Engineer: What are we working with?

Analyst: The target is LptB, the ATP-binding protein that powers lipopolysaccharide export in bacteria. The binder is a 63-residue minibinder.

Target, LptB: MATLTAKNLAKAYKGRRVVEDVSLTVNSGEIVGLLGPNGAGKTTTFYMVVGIVPRDAGNIIIDDEDISLLPLHARARRGIGYLPQEASIFRRLSVFDNLMAVLQIRDDLTAEQREDRANELMEEFHIEHLRDSMGQALSGGERRRVEIARALAANPKFILLDEPFAGVDPISVIDIKRIIEHLRDSGSAC

Binder, starting template: EEYEKIAKLLSLFLNFLEPFVEGIIIAAPSEEFPEKGLILMRVREENGKPKVEFEIIQEIKEQ

Predicted complex (target, then binder):
Amino acid sequence: MATLTAKNLAKAYKGRRVVEDVSLTVNSGEIVGLLGPNGAGKTTTFYMVVGIVPRDAGNIIIDDEDISLLPLHARARRGIGYLPQEASIFRRLSVFDNLMAVLQIRDDLTAEQREDRANELMEEFHIEHLRDSMGQALSGGERRRVEIARALAANPKFILLDEPFAGVDPISVIDIKRIIEHLRDSGSAC
Amino acid sequence: EEYEKIAKLLSLFLNFLEPFVEGIIIAAPSEEFPEKGLILMRVREENGKPKVEFEIIQEIKEQ
């Protein structure tokens, strides 16, 4: 049972308030959508939570620890993952090597476990057939799946996805048939 | 209308990503609520089925 909380976040640039008073909480087993028009402060809010941009006010708490003053790397070690809106694929690395670039930093895994994890992620994201493809050769949907899988390779507790569907049809990013069948089996009213 | 599509998408994401993480926050564009600025849509699974709730942040972006 884990919780990530942002309380009363604020940020202004040269007197212009980009984020005025934003609070959100996400608990284990939840997905929270921060919705609004472009320019409403979504990305800046994420930057403050991740530690890319210093907040002007508010607190960021993971479980019972206030991490508001910690730098980016320390927040990541406490379990905050982030997928930026713009393309971030390592263009000159294969899909497999994109995943291994993140996995090799994990001190809690052996070399064998890192490879096993990479294979597991490729299978779950339906990208195993792209294993040896270069990042620059991927379609937008393929690229986004690899980027999400790579963010998960760091084993975050909470992952912040900044407009993960920008520039692509959200349905095309995820296997539509698999998702539809899963929803029907679970009895979802969709 | 638009937020029903967004809620459905979040539900798919929750279901797909739930084995990998404790929780997920997604930023997404929406024009359904232009005068409010930012809206929070919460999705969780309850009894094997997705449950969708809105939580309005009540943020004033400029006036």

Every structure here is a computer model, and every verdict on binding comes from a predicted score for the interface, not from a measurement.

Engineer: Where does the binder sit?

Analyst: Its first strand, residues 23 to 29, shares backbone hydrogen bonds with two target stretches, E30 to G36 and K157 to E163. Its second strand, from position 38, also bonds to the first stretch. Its helix lays greasy residues over the target's I31, L35, L161 and F165. Charge matters at the rim, where the binder's R42 forms a salt bridge with the target's E30.

Engineer: Start on the helix, with L to W at position 10. L10 packs against the target's I31. Does a larger aromatic help?

Analyst: The mutant is predicted to bind about as well, so the template stays. W10 keeps I31 and adds the target's G33, but the binder's I6 loses its contact with L35. The gain and the loss may simply cancel.

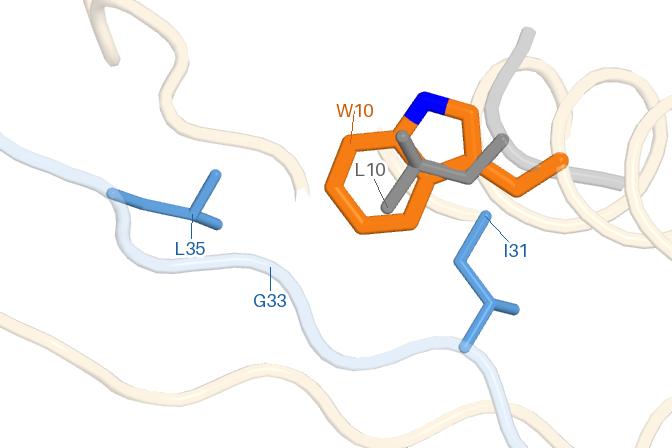
Close-up of L to W at position 10 with the target's I31, G33 and L35; the old side chain is gray, the new one orange and the target blue. In every panel, a dashed line is a polar contact in that particular model; some don't hold up in repeat predictions, and the text doesn't count them.

Engineer: Next, I to V at position 26, in the first strand. I26 packs on the target's I31, L161 and P164, and its backbone bonds to V32 and L34.

Analyst: This substitution is expected to enhance affinity, and the mutant becomes the template. V26 keeps every one of those contacts, while the binder's L40 gains the target's L34. The contacts explain little of the improvement; a slightly smaller side chain may just fit this spot more comfortably.

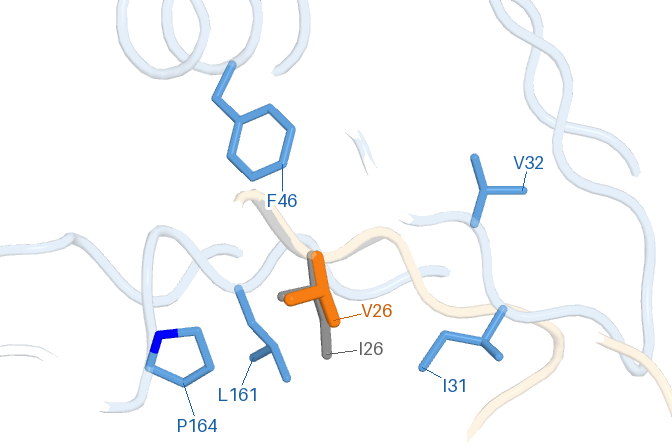
Close-up of I to V at position 26 with the target's I31, V32, F46, L161 and P164.

Engineer: Now a pair: I to L at position 25 and I to V at position 39. I25 packs on the target's V26, F46 and L160 and bonds through its backbone to I159 and L161. I39 offers only a backbone bond to L35.

Analyst: The double mutant is predicted to bind better and is the new template. L25 keeps its contacts and adds the target's V32, and V39 keeps its bond. Elsewhere, the binder's R44 gains a salt bridge with E30, while A27 loses its packing on D162. L25's wider greasy contact may help, but the two substitutions were not separated.

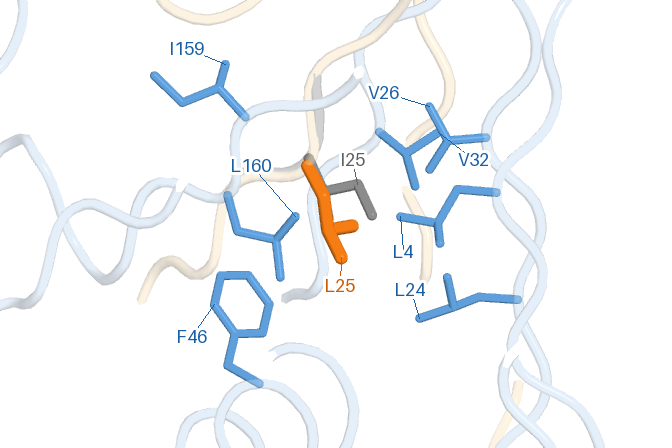
Close-up of I to L at position 25 with the target's L4, L24, V26, V32, F46, I159 and L160.

Engineer: What about A to L at position 27? A27 packs on the target's F46, with backbone bonds to L161 and E163.

Analyst: No real change in affinity is expected, so the template holds. L27 reaches the target's K42, T43, D162 and E163 as well as F46. However, the binder's A28 and S30 lose their backbone bonds to G36, and P29 loses E163. The larger side chain probably gains contact at its neighbors' expense.

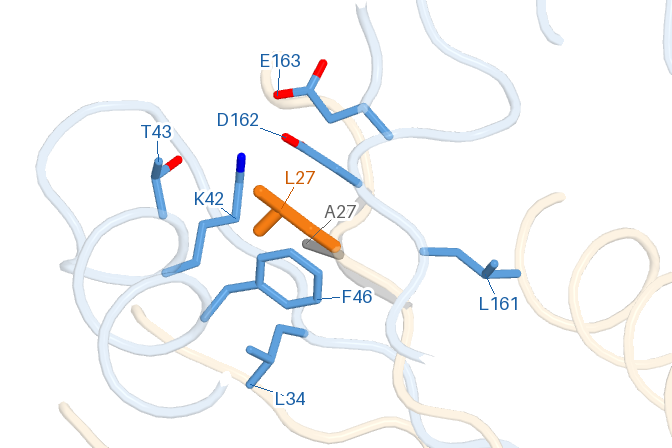
Close-up of A to L at position 27 with the target's L34, K42, T43, F46, L161, D162 and E163.

Engineer: Back to the helix: F to I at position 16. F16 packs on the target's F125 and I180.

Analyst: The prediction is level with the template, which is kept. I16 makes only slight contact with F125 and I174, so the aromatic's packing here perhaps contributes little.

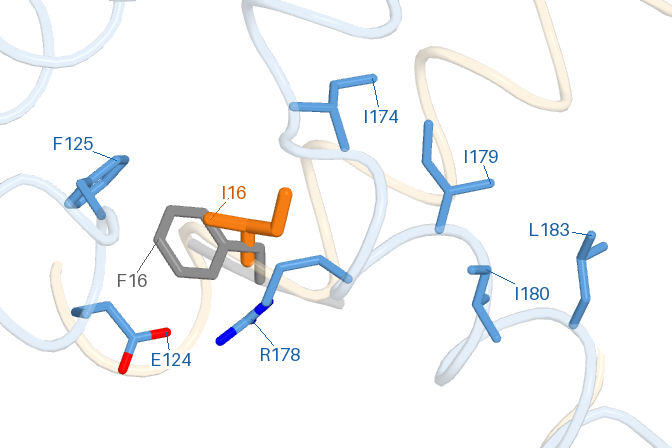
Close-up of F to I at position 16 with the target's E124, F125, I174, R178, I179, I180 and L183.

Engineer: Four at once: Y to W at 3, V to F at 26, E to D at 31 and R to Y at 42. Y3 and E31 have no steady target contact, and V26 packs as before. R42 packs on the target's E30 and V32, forms a salt bridge with E30, and bonds through its side chain to the backbone of T25.

Analyst: This mutant is predicted to bind far worse, and the template is unchanged. W3 finds the target's L35, F26 adds V32, G33 and L35, and D31 comes only marginally near P37. Y42 keeps V32 alone. Losing every polar link to the acidic E30 is a plausible cause, though F26 or another substitution could share the blame.

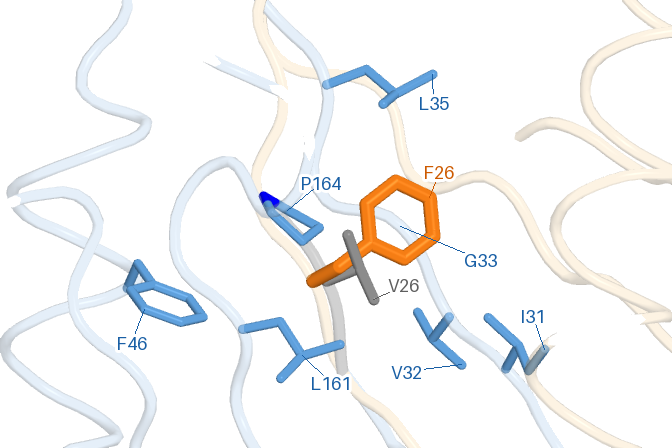
Close-up of V to F at position 26 with the target's I31, V32, G33, L35, F46, L161 and P164.

Engineer: Another four: F to M at 16, L to K at 17, L to N at 25 and R to P at 42. F16 and R42 have the contacts already described, and L17 lightly touches the target's I148, L152 and L161. L25 packs on V26, V32, F46 and L160.

Analyst: Affinity is expected to fall sharply, so the template stays put. The model no longer places this binder reliably on the target, which leaves no new contacts to read. Polar N and charged K replace greasy residues that faced greasy neighbors, a likely contributor, but no single substitution can be singled out.

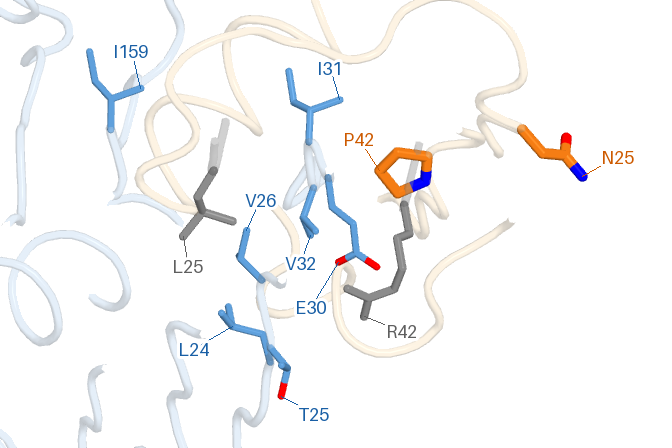
Close-up of L to N at position 25 and R to P at position 42, laid onto the earlier design's pose, with the target's L24, T25, V26, E30, I31, V32 and I159.

Engineer: Consider F to Y at 20 with A to Q at 28. F20 packs on the target's E124 and L152, and A28 has backbone bonds to L34 and G36.

Analyst: The pair is predicted to bind on a par with the template, which remains. Y20 adds a hydrogen bond to the target's E124. Q28 keeps its backbone bonds, packs on L35 and F165, and bonds through its side chain to the backbone of F165. Polar groups also bond to water when unbound, which may be why these additions bring no net gain.

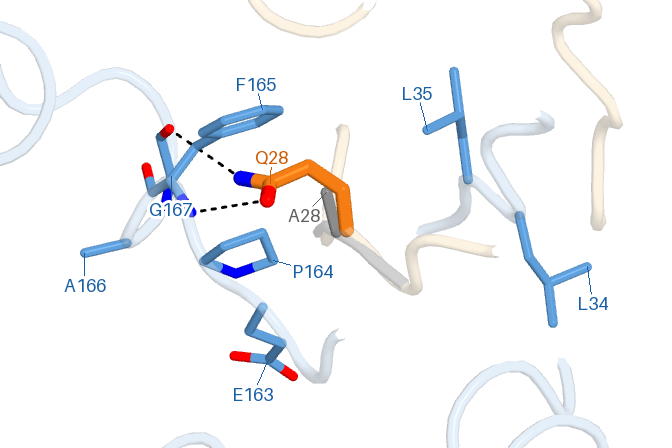
Close-up of A to Q at position 28 with the target's L34, L35, E163, P164, F165, A166 and G167.

Engineer: Then L to F at 10, F to W at 16, V to L at 26 and E to D at 31. L10 packs on the target's I31; F16, V26 and E31 are as before.

Analyst: Together they are expected to reduce affinity, and the template is not replaced. Yet F10 adds the target's G33 and F165, L26 adds the same two, and the binder's L14 gains G29. W16 keeps F125 but not I180, D31 still touches nothing steadily, and I6 loses L35. The contacts do not account for the drop. Added bulk may crowd the interface, but the culprit is not isolated.

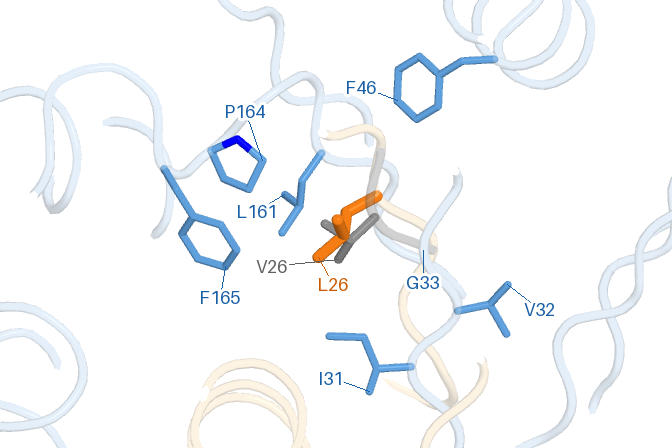
Close-up of V to L at position 26 with the target's I31, V32, G33, F46, L161, P164 and F165.

Engineer: Can the helix take a charge? The mutant has L to R at 9, again with A to Q at 28. L9 packs on the target's F165.

Analyst: It comes out predicted to bind about equally well, with no change of template. R9 still packs on F165, and Q28 packs on L35 and F165. The binder's F13 and F16 pick up the target's I171, and F16 also reaches I174. R's long carbon chain can probably stand in for L against F165.

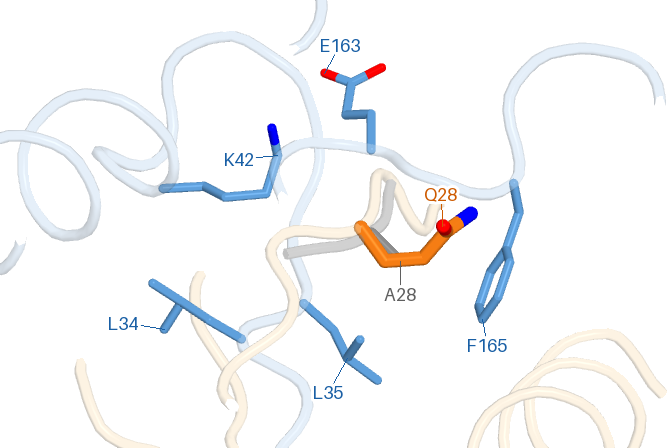
Close-up of A to Q at position 28 with the target's L34, L35, K42, E163 and F165.

Engineer: G to F at position 37, in the loop before the second strand? G37 only grazes the target's L35, G36, P37 and A40.

Analyst: The mutant is predicted to bind worse, so the template carries on. F37 still only grazes L35, G36 and P37. The binder's L38 loses K42, while Q58 gains a side-chain bond to the backbone of D21. These shifts are too small to explain the result fully; a bulky ring may suit this tight loop poorly.

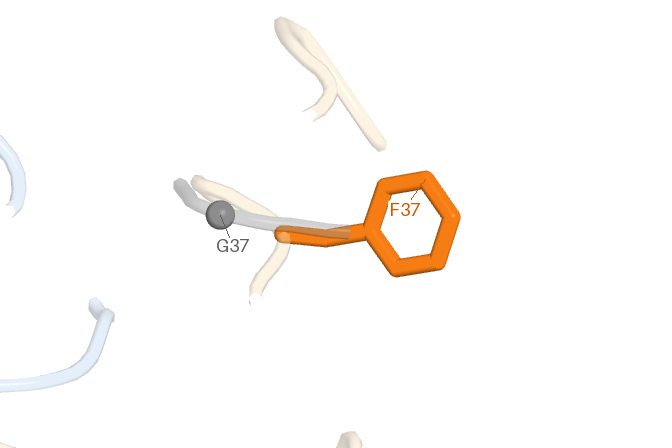
Close-up of G to F at position 37; no target residue is close enough to be drawn.

Engineer: Now L to V at 25 with L to Q at 40. L25 packs on the target's V26, V32, F46 and L160, and L40 packs on L24, V32 and L34.

Analyst: Weaker binding is predicted, and the template survives. V25 loses V32. Q40 loses L34 but gains a side-chain bond to the backbone of T25. The binder's L9 and F13 pick up K177 and I180. Reduced greasy contact in the strands is a reasonable explanation, without saying which substitution matters more.

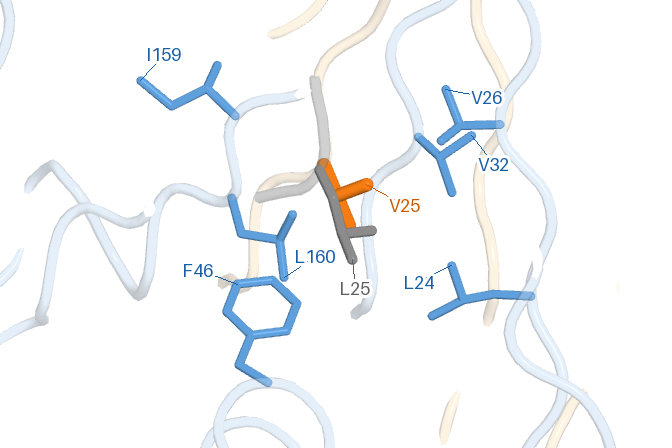
Close-up of L to V at position 25 with the target's L24, V26, V32, F46, I159 and L160.

Engineer: Does A to L at 27 behave differently alongside P to E at 29? A27 packs on the target's F46, and P29 on E163.

Analyst: The predicted affinity is essentially unchanged, and so is the template. L27 again reaches K42, T43, D162 and E163. E29 packs on E163 and A166, and its backbone bonds to K42. The binder's L25 and A28 gain packing too, but A28 and S30 again lose their bonds to G36, which may offset the gains.

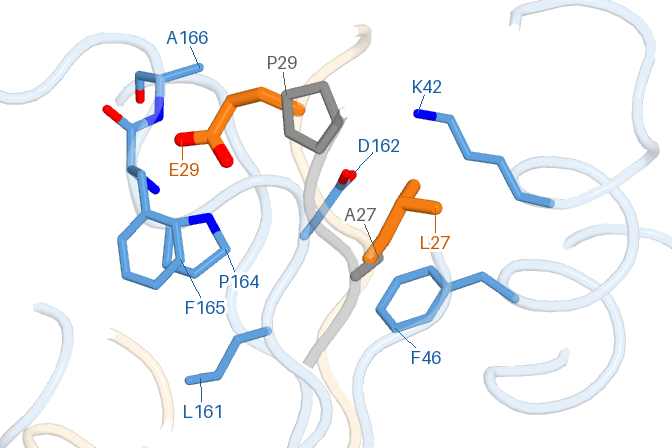
Close-up of A to L at position 27 and P to E at position 29 with the target's K42, F46, L161, D162, P164, F165 and A166.

Engineer: On the helix, I to W at 6 and E to S at 18. I6 packs on the target's L35, and E18 lightly touches G29.

Analyst: Binding is predicted to stay where it was, so the template does as well. W6 holds L35 and adds F165, and S18 has no steady contact. The binder's F13, L17 and F20 gain I31, F125 and L121. The greasy surface evidently accommodates W6 in the model, but the extra contacts bring no predicted benefit.

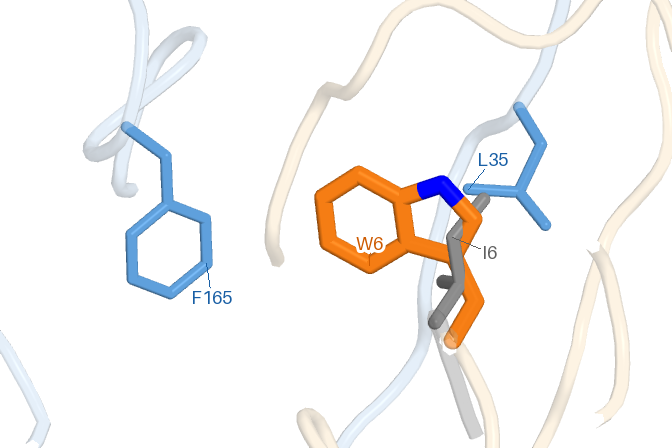
Close-up of I to W at position 6 with the target's L35 and F165.

Engineer: Four more: S to A at 30, F to V at 33, L to I at 38 and R to H at 42. S30 has a backbone bond to the target's G36, F33 touches nothing steadily, L38 packs on L34, A40 and K42, and R42 holds E30, V32 and T25.

Analyst: This mutant is expected to enhance affinity and becomes the template. A30 keeps its bond. V33 now packs on the target's L35, G36 and P37, and I38 exchanges A40 for G41. H42 keeps V32 and a hydrogen bond to E30, but the salt bridges from positions 42 and 44 are gone. V33's new greasy contacts may outweigh that loss, though the four were never tested apart.

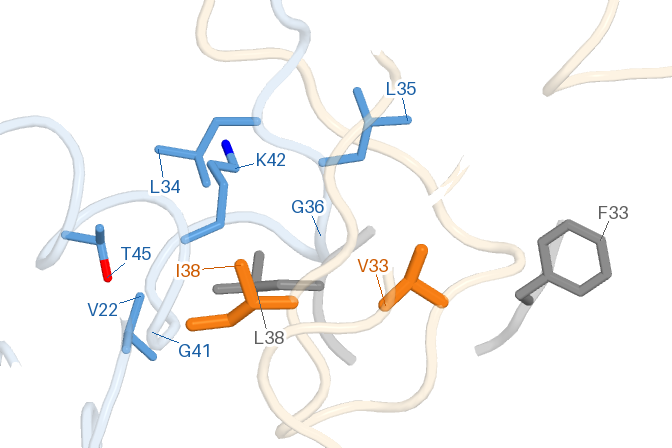
Close-up of L to I at position 38 and F to V at position 33 with the target's V22, L34, L35, G36, G41, K42 and T45.

Engineer: Try A to L at 27 alone on this new template. A27 still packs on F46 and bonds to L161 and E163.

Analyst: Here it is predicted to bind worse, and the template stands. L27 makes the same added contacts, V26 gains the target's F165, and A28 gains L35 and a backbone bond to K42. But P29 loses E163, A30 loses its bond to G36, and V33 loses L35. The larger side chain probably disturbs neighbors that matter more in this context.

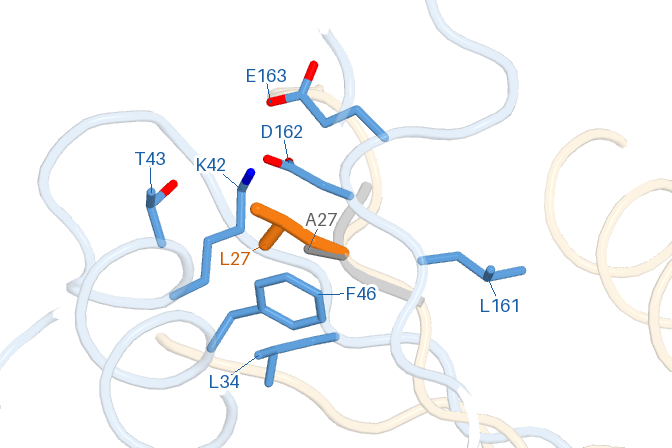
Close-up of A to L at position 27 with the target's L34, K42, T43, F46, L161, D162 and E163.

Engineer: So which design leads overall?

Analyst: The current template. It is predicted to bind far better than the starting design, and it differs by L25, V26, A30, V33, I38, V39 and H42.

Binder, final design: EEYEKIAKLLSLFLNFLEPFVEGILVAAPAEEVPEKGIVLMHVREENGKPKVEFEIIQEIKEQ

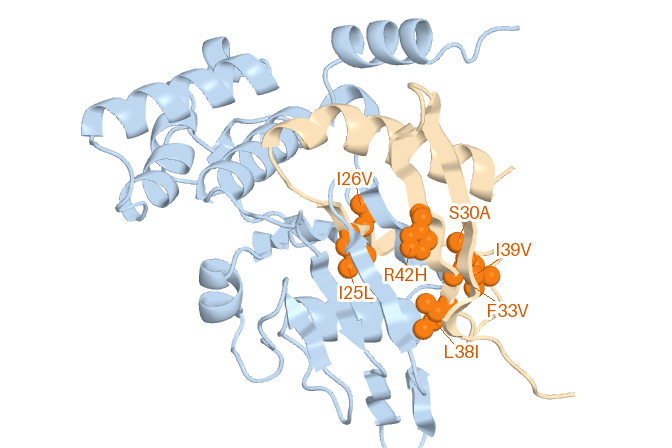
The whole final complex, with the target pale blue, the binder pale orange, and the side chains that differ from the start shown as orange spheres.

Engineer: What does this target want from a binder?

Analyst: The predictions favor a greasy first strand bonded through its backbone to both target stretches. Position 26 favors V over I, the clearest single result; L and F there appeared only in weaker combinations. Position 25 favors L, though it arrived together with V39, and V or N there came only in weaker mixtures. Position 27 favors small A: L never helped, and it hurt on the final template.

On the helix, positions 6, 9, 10, 13 and 14 meet the target's greasy I31, L35, L161 and F165. W at 6 or 10 brings no predicted gain, and R at 9 is tolerated alongside Q28. Position 16 is forgiving, since I does as well as F.

In the second strand, position 40 sits among greasy residues, and Q there came with a loss. Position 42 favors a side chain that can hydrogen-bond to the acidic E30, as R and H do; Y and P both appeared in much weaker mutants. V33 and I38 look favorable, but only as part of a group.

Avoid F at position 37, and be wary of polar or charged residues in the buried strand. Above all, don't count contacts: several mutants touched more of the target without any predicted improvement.